Designing a nanobody against a YbaB/EbfC family protein

The target is a YbaB/EbfC family nucleoid-associated protein from Crocinitomicaceae. The site is a largely acidic helical surface with a few hydrophobic side chains and an arginine, bordered by a glycine-rich loop and nearby strand residues.

Target sequence: MNQKMFGFDQKAMMLQMQQALEESKNRLEQAVVSGESGGGLVCIELNGNRKLKSLTINTPIQTMEKEDLEDLLAIALERALEKANALNDQEVSSSARQFIPGL

Starting nanobody: QVQLVETGGGLVQAGGSLRLSCATSGFLLSAAFPGWYRQAPGKERELVASILRRGSIYYADSVKGRFTISRDNAKNTISLEMNSLKPDDTAVYYCNIQDPSDPLADNWGQGTQVTVSS

Backbone model:
């Protein structure tokens, strides 16, 4: 009897999970979220794997105190990270569902 | 609990003036980034003016020279004096604060309608 006739194929399940994880990581790599501060004076974009995609300062920095710019950057980054984390959590939940009956 | 309440909106003729006020409570206004925003029908909310923690003031290009933002830390109020109003200034105006010590907090008032007739 081959292993497939017992309805138990550990190797095939592991390969499916590995493929699903790779596809999930690729979707996260292409998905972009943004955090803004000062109503758009600073905008930071991250992907779902929490990698930086862009950082934009939409006002002349010569008219801004250094510490104010630092505060705006920190707010924008924390907001972008929150969204990237939420995107990642949703992706992990969605991918795991295909291997856990009743989820 | 943070609260923001906008007042002072209304109907005004083009070229007229209005003064908006935002009553704040539940946080230290002097440590925050207060600002005025507006949202016209069918458009995204946009920054009008803001005061950064160290006192630098930013105005959107569309209102620069016509609008003046101020804060009174003792009275916990943020004001927007609007002069030379144009029909394009018609929107719901919101006050907002950002606090570097709580960066994820998103604190908005309910808004006040400003309508500028031609």
């Amino acid at each position: 009897m081959n292993q497939k006739m017992f309805g138990f194929d550990q190797k095939a399940m592991m390969l499916q999970m590995q493929q699903a994880l790779e596809e999930s990581k690729n979707r996260l790599e292409q998905a972009v979220v943004s955090g803004e501060s000062g109503g758009g004076l600073v905008c930071i974009e991250l992907n779902g794997n929490r990698k930086l995609k862009s950082l934009t300062i939409n006002t002349p920095i010569q008219t801004m105190e250094k510490e104010d710019l630092e505060d705006l950057l920190a707010i924008a980054l924390e907001r972008a990270l929150e969204k990237a984390n939420a995107l990642n959590d949703q992706e992990v939940s969605s991918s795991a569902r295909q291997f856990i009956p009743g989820l | 609990q943070v609260q923001l309440v906008e007042t002072g909106g209304g109907l005004v003729q083009a070229g007229g003036s209005l003064r908006l006020s935002c009553a704040t409570s539940g946080f230290l206004l002097s440590a925050a980034f207060p600002g005025w925003y507006r949202q016209a029908p069918g458009k995204e909310r946009e920054l009008v003016a803001s005061i950064l923690r160290r006192g630098s003031i930013y105005y959107a290009d569309s209102v620069k020279g016509r609008f003046t933002i101020s804060r009174d830390n003792a009275k916990n109020t943020i004001s927007l004096e609007m002069n030379s109003l144009k029909p394009d200034d018609t929107a719901v105006y919101y006050c907002n604060i950002q606090d570097p010590s709580d960066p994820l907090a998103d604190n908005w008032g309910q808004g006040t309608q400003v309508t500028v007739s031609s």

Every structure and outcome here is a prediction from a model of the complex, with nothing measured. Residues are numbered sequentially along each chain, without an antibody numbering scheme. Each candidate edits the nanobody and is compared with the current lead, initially the starting design.

1. With Y58I in CDR2 and P103V in CDR3, the modelled interface deteriorates. Tyr58 had rested on the target's Leu41 and Thr59, while Pro103 lay against its Ile75 and Glu78 and made a backbone hydrogen bond to Arg79. The candidate cannot be placed reliably, and either edit could be responsible.

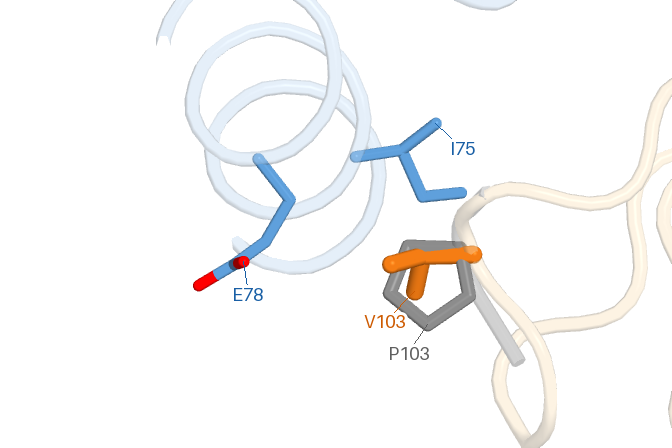
P103V beside the target's Ile75 and Glu78, with the old side chain gray, the new one orange and target residues blue. These views use one predicted model apiece and draw its polar contacts as dashes; a bond that most other predictions lack is treated as absent in the text.

2. D99R, in CDR3, improves the modelled interface and becomes the current lead. Both side chains only graze the target's Ile75, and the nanobody's Phe33 loses touch with Asp71, so contacts do not explain the gain. Swapping negative charge for positive may suit this acidic surface.

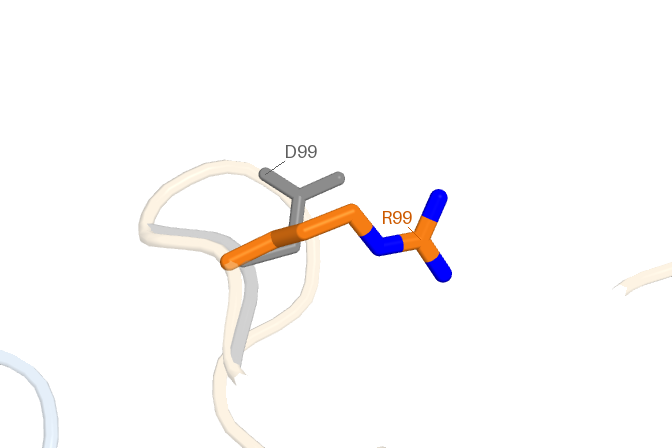
D99R, with no target residue near enough to draw.

3. Q98Y, also in CDR3, makes the modelled interface deteriorate sharply. Gln98 had touched the target's Ser37 and hydrogen-bonded to its Gly38 backbone. With tyrosine no dependable binding pose emerges, perhaps because a bulky ring is awkward beside this loop.

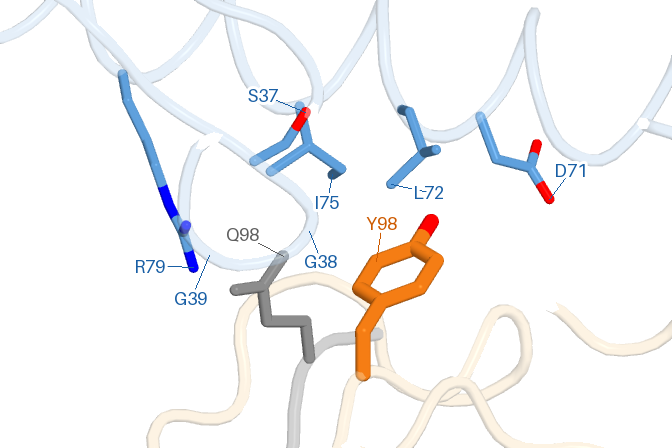
Q98Y among the target's Ser37, Gly38, Gly39, Ile75 and Arg79.

4. R53K in CDR2 comes with Q98E, and the modelled interface improves. Lys53 keeps the salt bridge to the target's Asp71. Glu98 preserves glutamine's contacts and adds a salt bridge to the target's Arg79, a plausible source of the gain, though neither edit is tested alone. Both are carried forward.

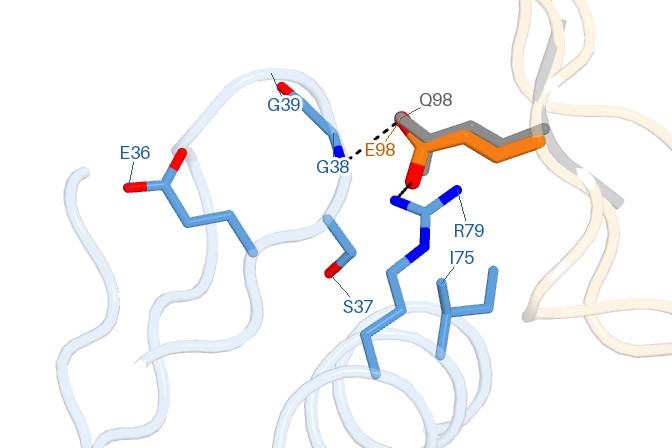
Q98E near the target's Ser37, Gly38 and Arg79.

5. After K53R and E98R, the modelled interface deteriorates badly. The outgoing residues formed salt bridges to the target's Asp71 and Arg79, and the new complex is too uncertain to read. Arg53 was present in earlier leads, so suspicion falls on Arg98, which would bring positive charge up to Arg79.

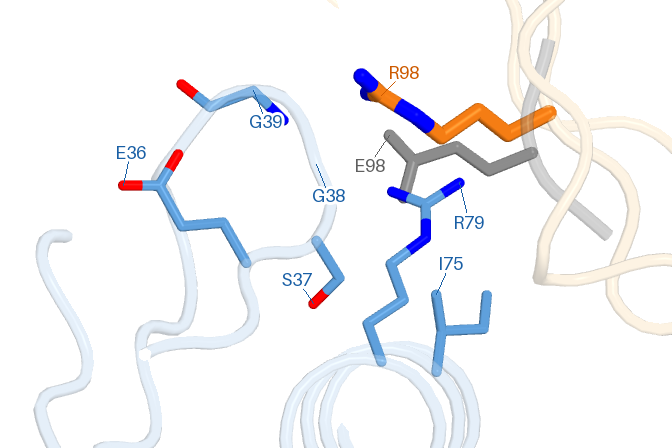
E98R near the target's Ser37, Gly38 and Arg79.

6. Combining P34L in CDR1, L52M in CDR2 and P100L in CDR3 improves the modelled interface. Position 34 has no lasting target contact either way. Met52 retains the target's Met64 and Asp68 and also reaches Leu72, while Leu100 covers Asp71 and Ile75 as proline did. Nearby, the nanobody's Ala32 gains Asp71, and its Phe33 leaves Asp68 and Asp71 and picks up Gly38. Packing may be better overall, but the credit cannot be divided. All three edits enter the current lead.

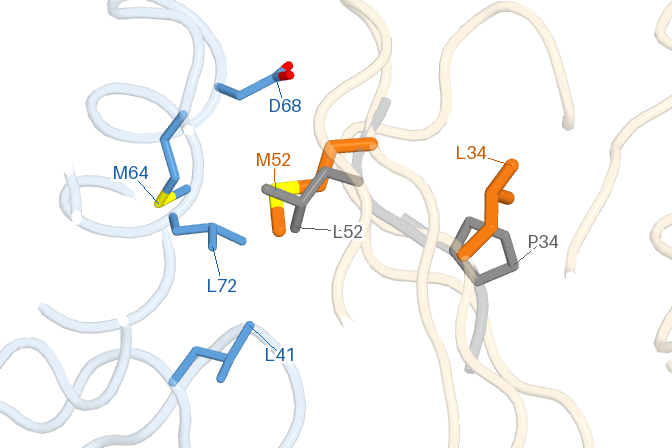
L52M and P34L, with the target's Leu41, Met64, Asp68 and Leu72.

7. M52A leaves the modelled interface essentially unchanged. Alanine keeps the target's Asp68 but gives up Met64 and Leu72, while the nanobody's Phe33 gains Leu41. Methionine's reach therefore seems dispensable, although it stays in the current lead.

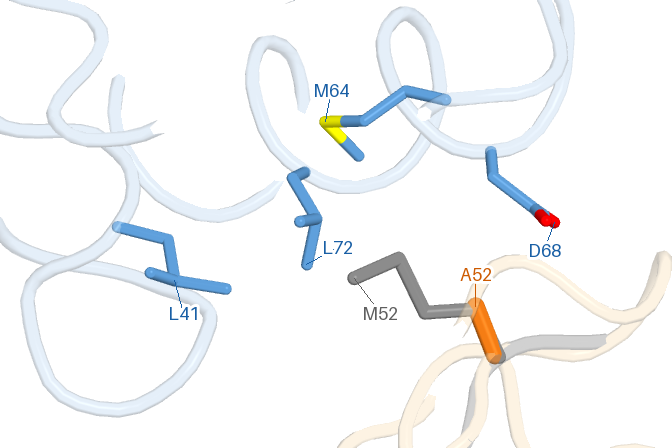
M52A near the target's Met64, Asp68 and Leu72.

8. The modelled interface deteriorates with S56N in CDR2. In the current lead, Ser56 hydrogen-bonds to the target's Asp68 through both side chain and backbone, and to the Glu65 backbone. Asparagine trades all this for one bond to the Thr63 backbone, and the neighbouring Lys53 and Arg54 each lose a hydrogen bond. A small hydroxyl seems to fit this network better than a longer amide.

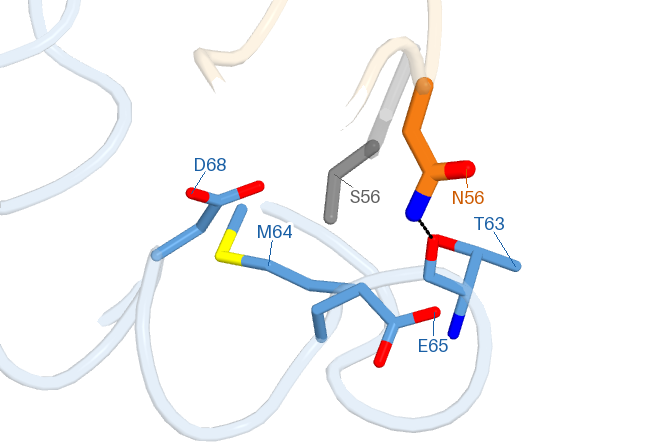
S56N beside the target's Thr63, Glu65 and Asp68.

9. Under E98Y and L100M, the modelled interface deteriorates. Met100 touches the same target residues as leucine, Asp71 and Ile75. Tyr98 keeps the Gly38 hydrogen bond and leans on Ile75 and Arg79, but forfeits the Arg79 salt bridge and a bond to the Gly39 backbone. Those polar losses are the likelier cause.

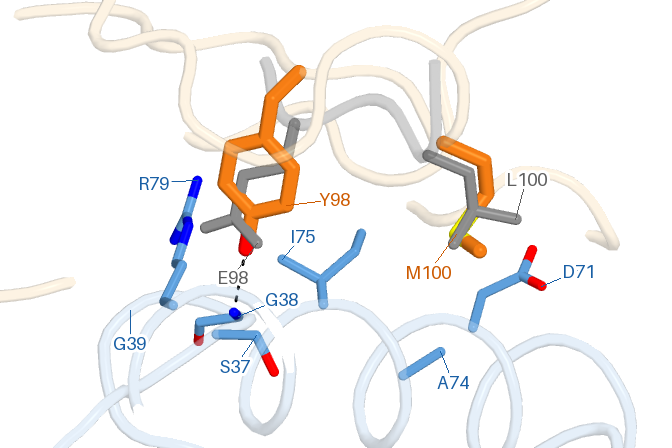
E98Y and L100M, with the target's Gly38, Asp71, Ile75 and Arg79.

10. R54H and S56H in CDR2, together with E98Y, make the modelled interface deteriorate steeply. His54 stays against the target's Glu65, Glu67 and Asp68 but lacks arginine's salt bridges to Asp68 and Asp71. His56 retains only the backbone bond to Asp68 from serine's network, and Tyr98 again loses the Arg79 salt bridge. Histidine, mostly uncharged at neutral pH, is probably a weak partner for this acidic patch, though the three effects are entangled.

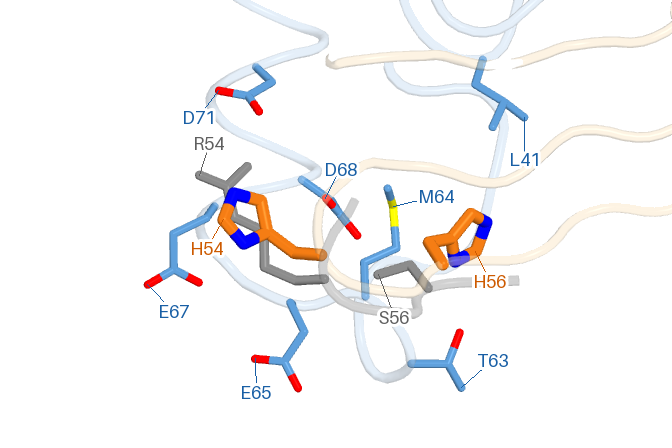
R54H and S56H facing the target's Glu65, Glu67, Asp68 and Asp71.

11. F33S in CDR1 and G55I in CDR2 bring a large deterioration in the modelled interface. Phe33 had sat against the target's Gly38 and Leu72, whereas serine holds no consistent contact. Ile55, like glycine, merely brushes Asp68, but the nanobody's Lys53 and Arg54 each lose a hydrogen bond. Lost hydrophobic packing and a strained CDR2 turn could both contribute.

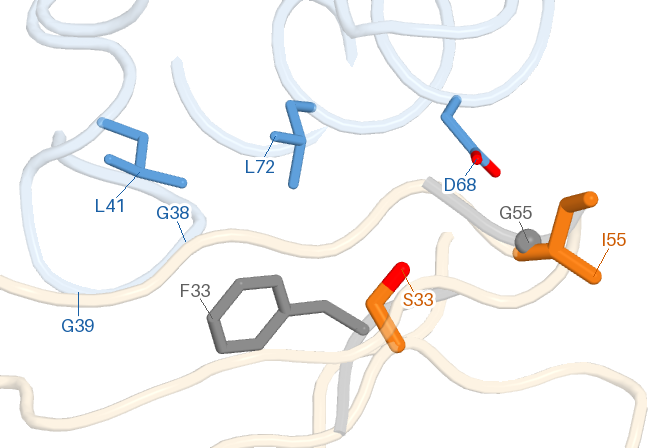
F33S and G55I, with the target's Gly38, Asp68 and Leu72.

12. With F33M alone, the modelled interface deteriorates. Methionine still reaches the target's Leu72 but misses Gly38, and the nanobody's Ala32 and Leu100 both lose Asp71. A flat ring may bridge loop and helix better than a flexible chain.

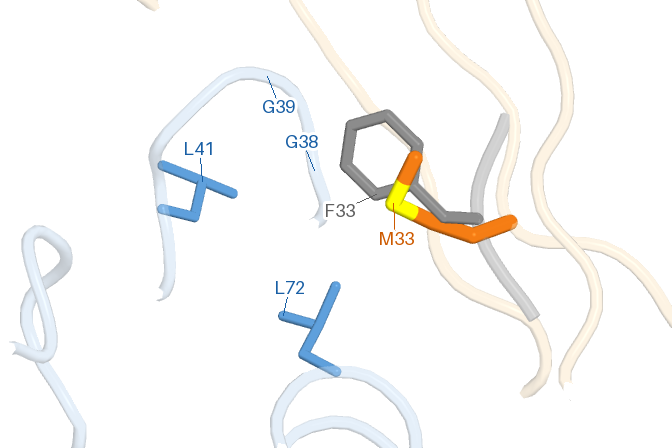
F33M near the target's Gly38 and Leu72.

13. Pairing F33L with L100F also makes the modelled interface deteriorate. Leu33 touches the target's Leu72 and Ile75 but not Gly38, and Phe100 keeps Ile75 while trading Asp71 for Ala74. The nanobody's Arg54 loses its Asp68 salt bridge, although Lys53 gains one to Glu67. The result fits a preference for a ring at 33, without isolating it.

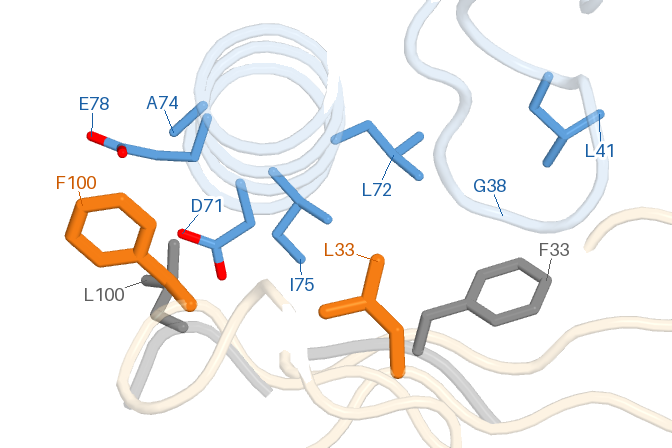
F33L and L100F, with the target's Gly38, Leu72, Ala74 and Ile75.

14. Y58F makes no real difference to the modelled interface, and the current lead stands. Either ring rests on the target's Leu41, suggesting that the hydroxyl adds little.

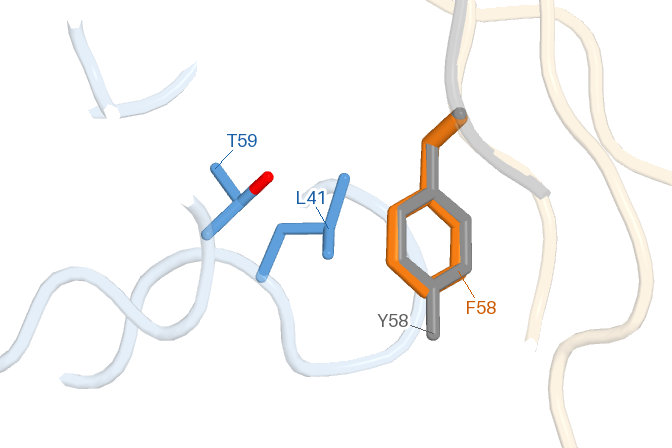
Y58F beside the target's Leu41 and Thr59.

15. The modelled interface holds steady with L100I. Isoleucine covers the target's Asp71 and Ile75 just as leucine does, so the position of the branch seems unimportant. Leu100 stays.

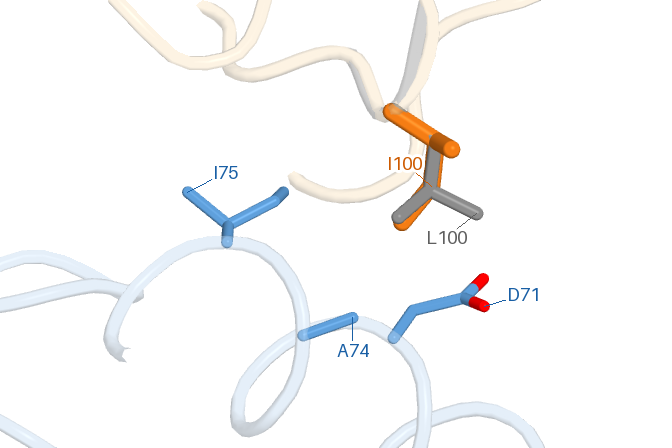
L100I beside the target's Asp71, Ala74 and Ile75.

16. A105L, in CDR3, leaves the modelled interface about where it was and is not kept. Alanine scarcely meets the target's Arg79, while Leu105 hydrogen-bonds to it through the backbone. The larger side chain finds no packing partner on the target.

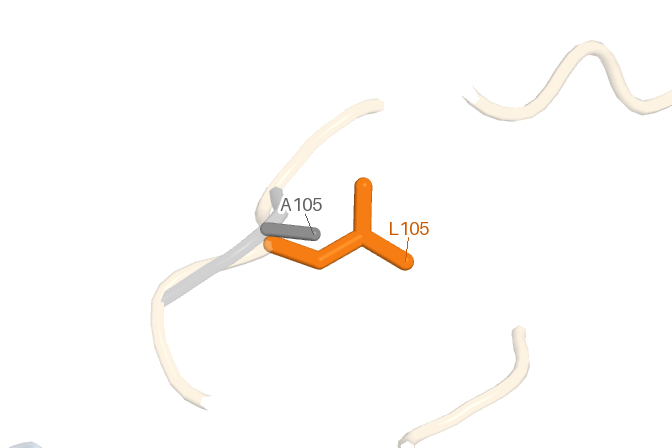
A105L, with no target residue within drawing range.

17. With M52P, the modelled interface deteriorates. Proline keeps the target's Asp68 and drops Met64 and Leu72, but so did the tolerated alanine. The difference may lie in proline's constrained backbone: Lys53 next door loses its backbone bond to Asp68, and the nanobody's Glu98 loses its bond to Gly39.

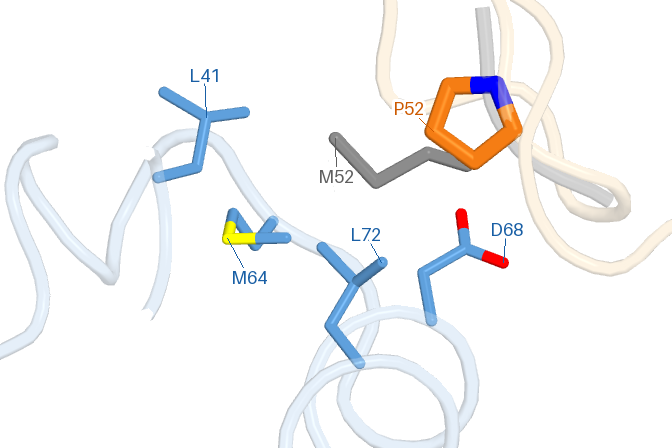
M52P near the target's Met64, Asp68 and Leu72.

18. F33Y and the CDR2 edit S50P cause the modelled interface to deteriorate severely. Tyr33 preserves the ring's contacts with the target's Gly38 and Leu72, and Pro50 presses on Leu41, which serine hardly reached. Yet the nanobody's Leu47 loses Leu41, and its Lys53 and Arg54 each lose a hydrogen bond. Proline may distort the base of CDR2, though a cost from burying tyrosine's hydroxyl cannot be excluded.

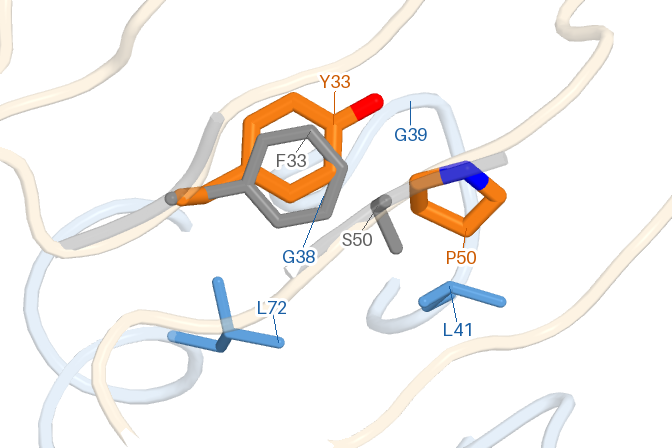
F33Y and S50P, with the target's Gly38, Leu41 and Leu72.

19. For S56V, E98Y and the CDR3 edit L104Y, the modelled interface deteriorates heavily. Val56 touches the target's Glu65 but makes none of serine's hydrogen bonds. Tyr98 spreads along Glu36 to Gly39 and onto Ile75 and Arg79, without the salt bridge. Tyr104 keeps Glu82 and exchanges leucine's Arg79 contact for packing and a hydrogen bond at Glu78. The added contacts apparently cannot repay the lost polar ones, though no single edit can be blamed.

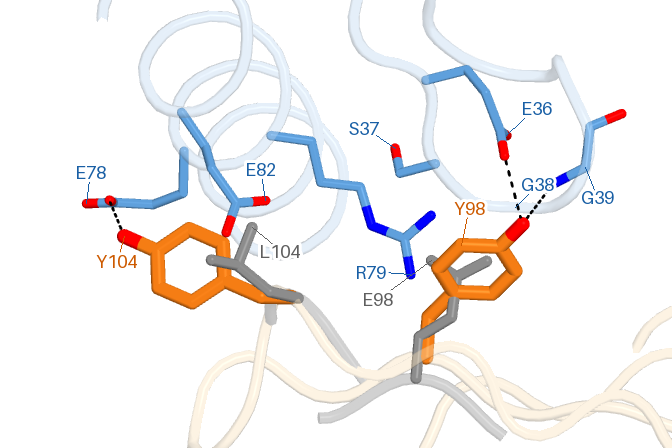
E98Y and L104Y, with the target's Glu36, Glu78, Arg79 and Glu82.

The best design overall is candidate 6, which carries P34L, L52M, R53K, Q98E, D99R and P100L. Its modelled interface is confidently predicted and greatly improved over the start.

Final nanobody: QVQLVETGGGLVQAGGSLRLSCATSGFLLSAAFLGWYRQAPGKERELVASIMKRGSIYYADSVKGRFTISRDNAKNTISLEMNSLKPDDTAVYYCNIERLSDPLADNWGQGTQVTVSS

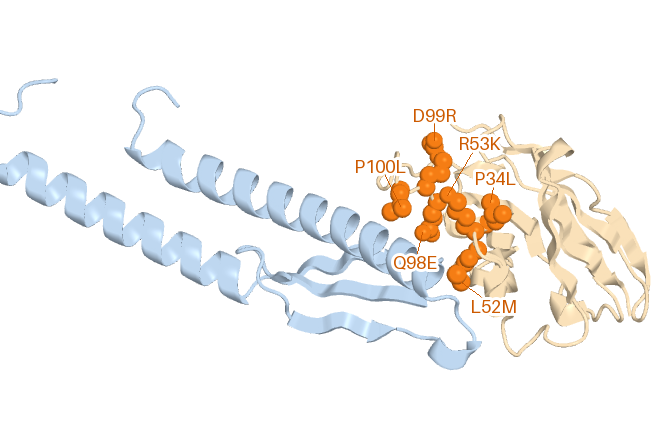
The final complex, with the target pale blue, the nanobody pale orange and side chains that differ from the start as orange spheres.

Against this target, the predictions favor charge matched to each patch. In CDR2, positively charged Arg54 pairs with the target's Asp68 and Asp71, supported by the Lys53 backbone and the small hydroxyl of Ser56 at Asp68. In CDR3, negatively charged Glu98 pairs with the target's Arg79 and hydrogen-bonds to its glycine-rich loop. Arginine is preferred to aspartate at 99, despite little direct contact.

For packing, the models favor phenylalanine at 33 against the target's Gly38 and Leu72, either tyrosine or phenylalanine at 58 on Leu41, and leucine or isoleucine at 100 over Asp71 and Ile75. The nanobody's Pro103 and Leu104 continue along the helix, though neither is tested alone. Position 52 accepts methionine or alanine, and 105 alanine or leucine.

The predictions argue against tyrosine at 98, larger residues at 56, losing the ring at 33 and proline at 52. Arginine at 98, histidine at 54, isoleucine at 55 and proline at 50 also look risky, but appear only alongside other edits.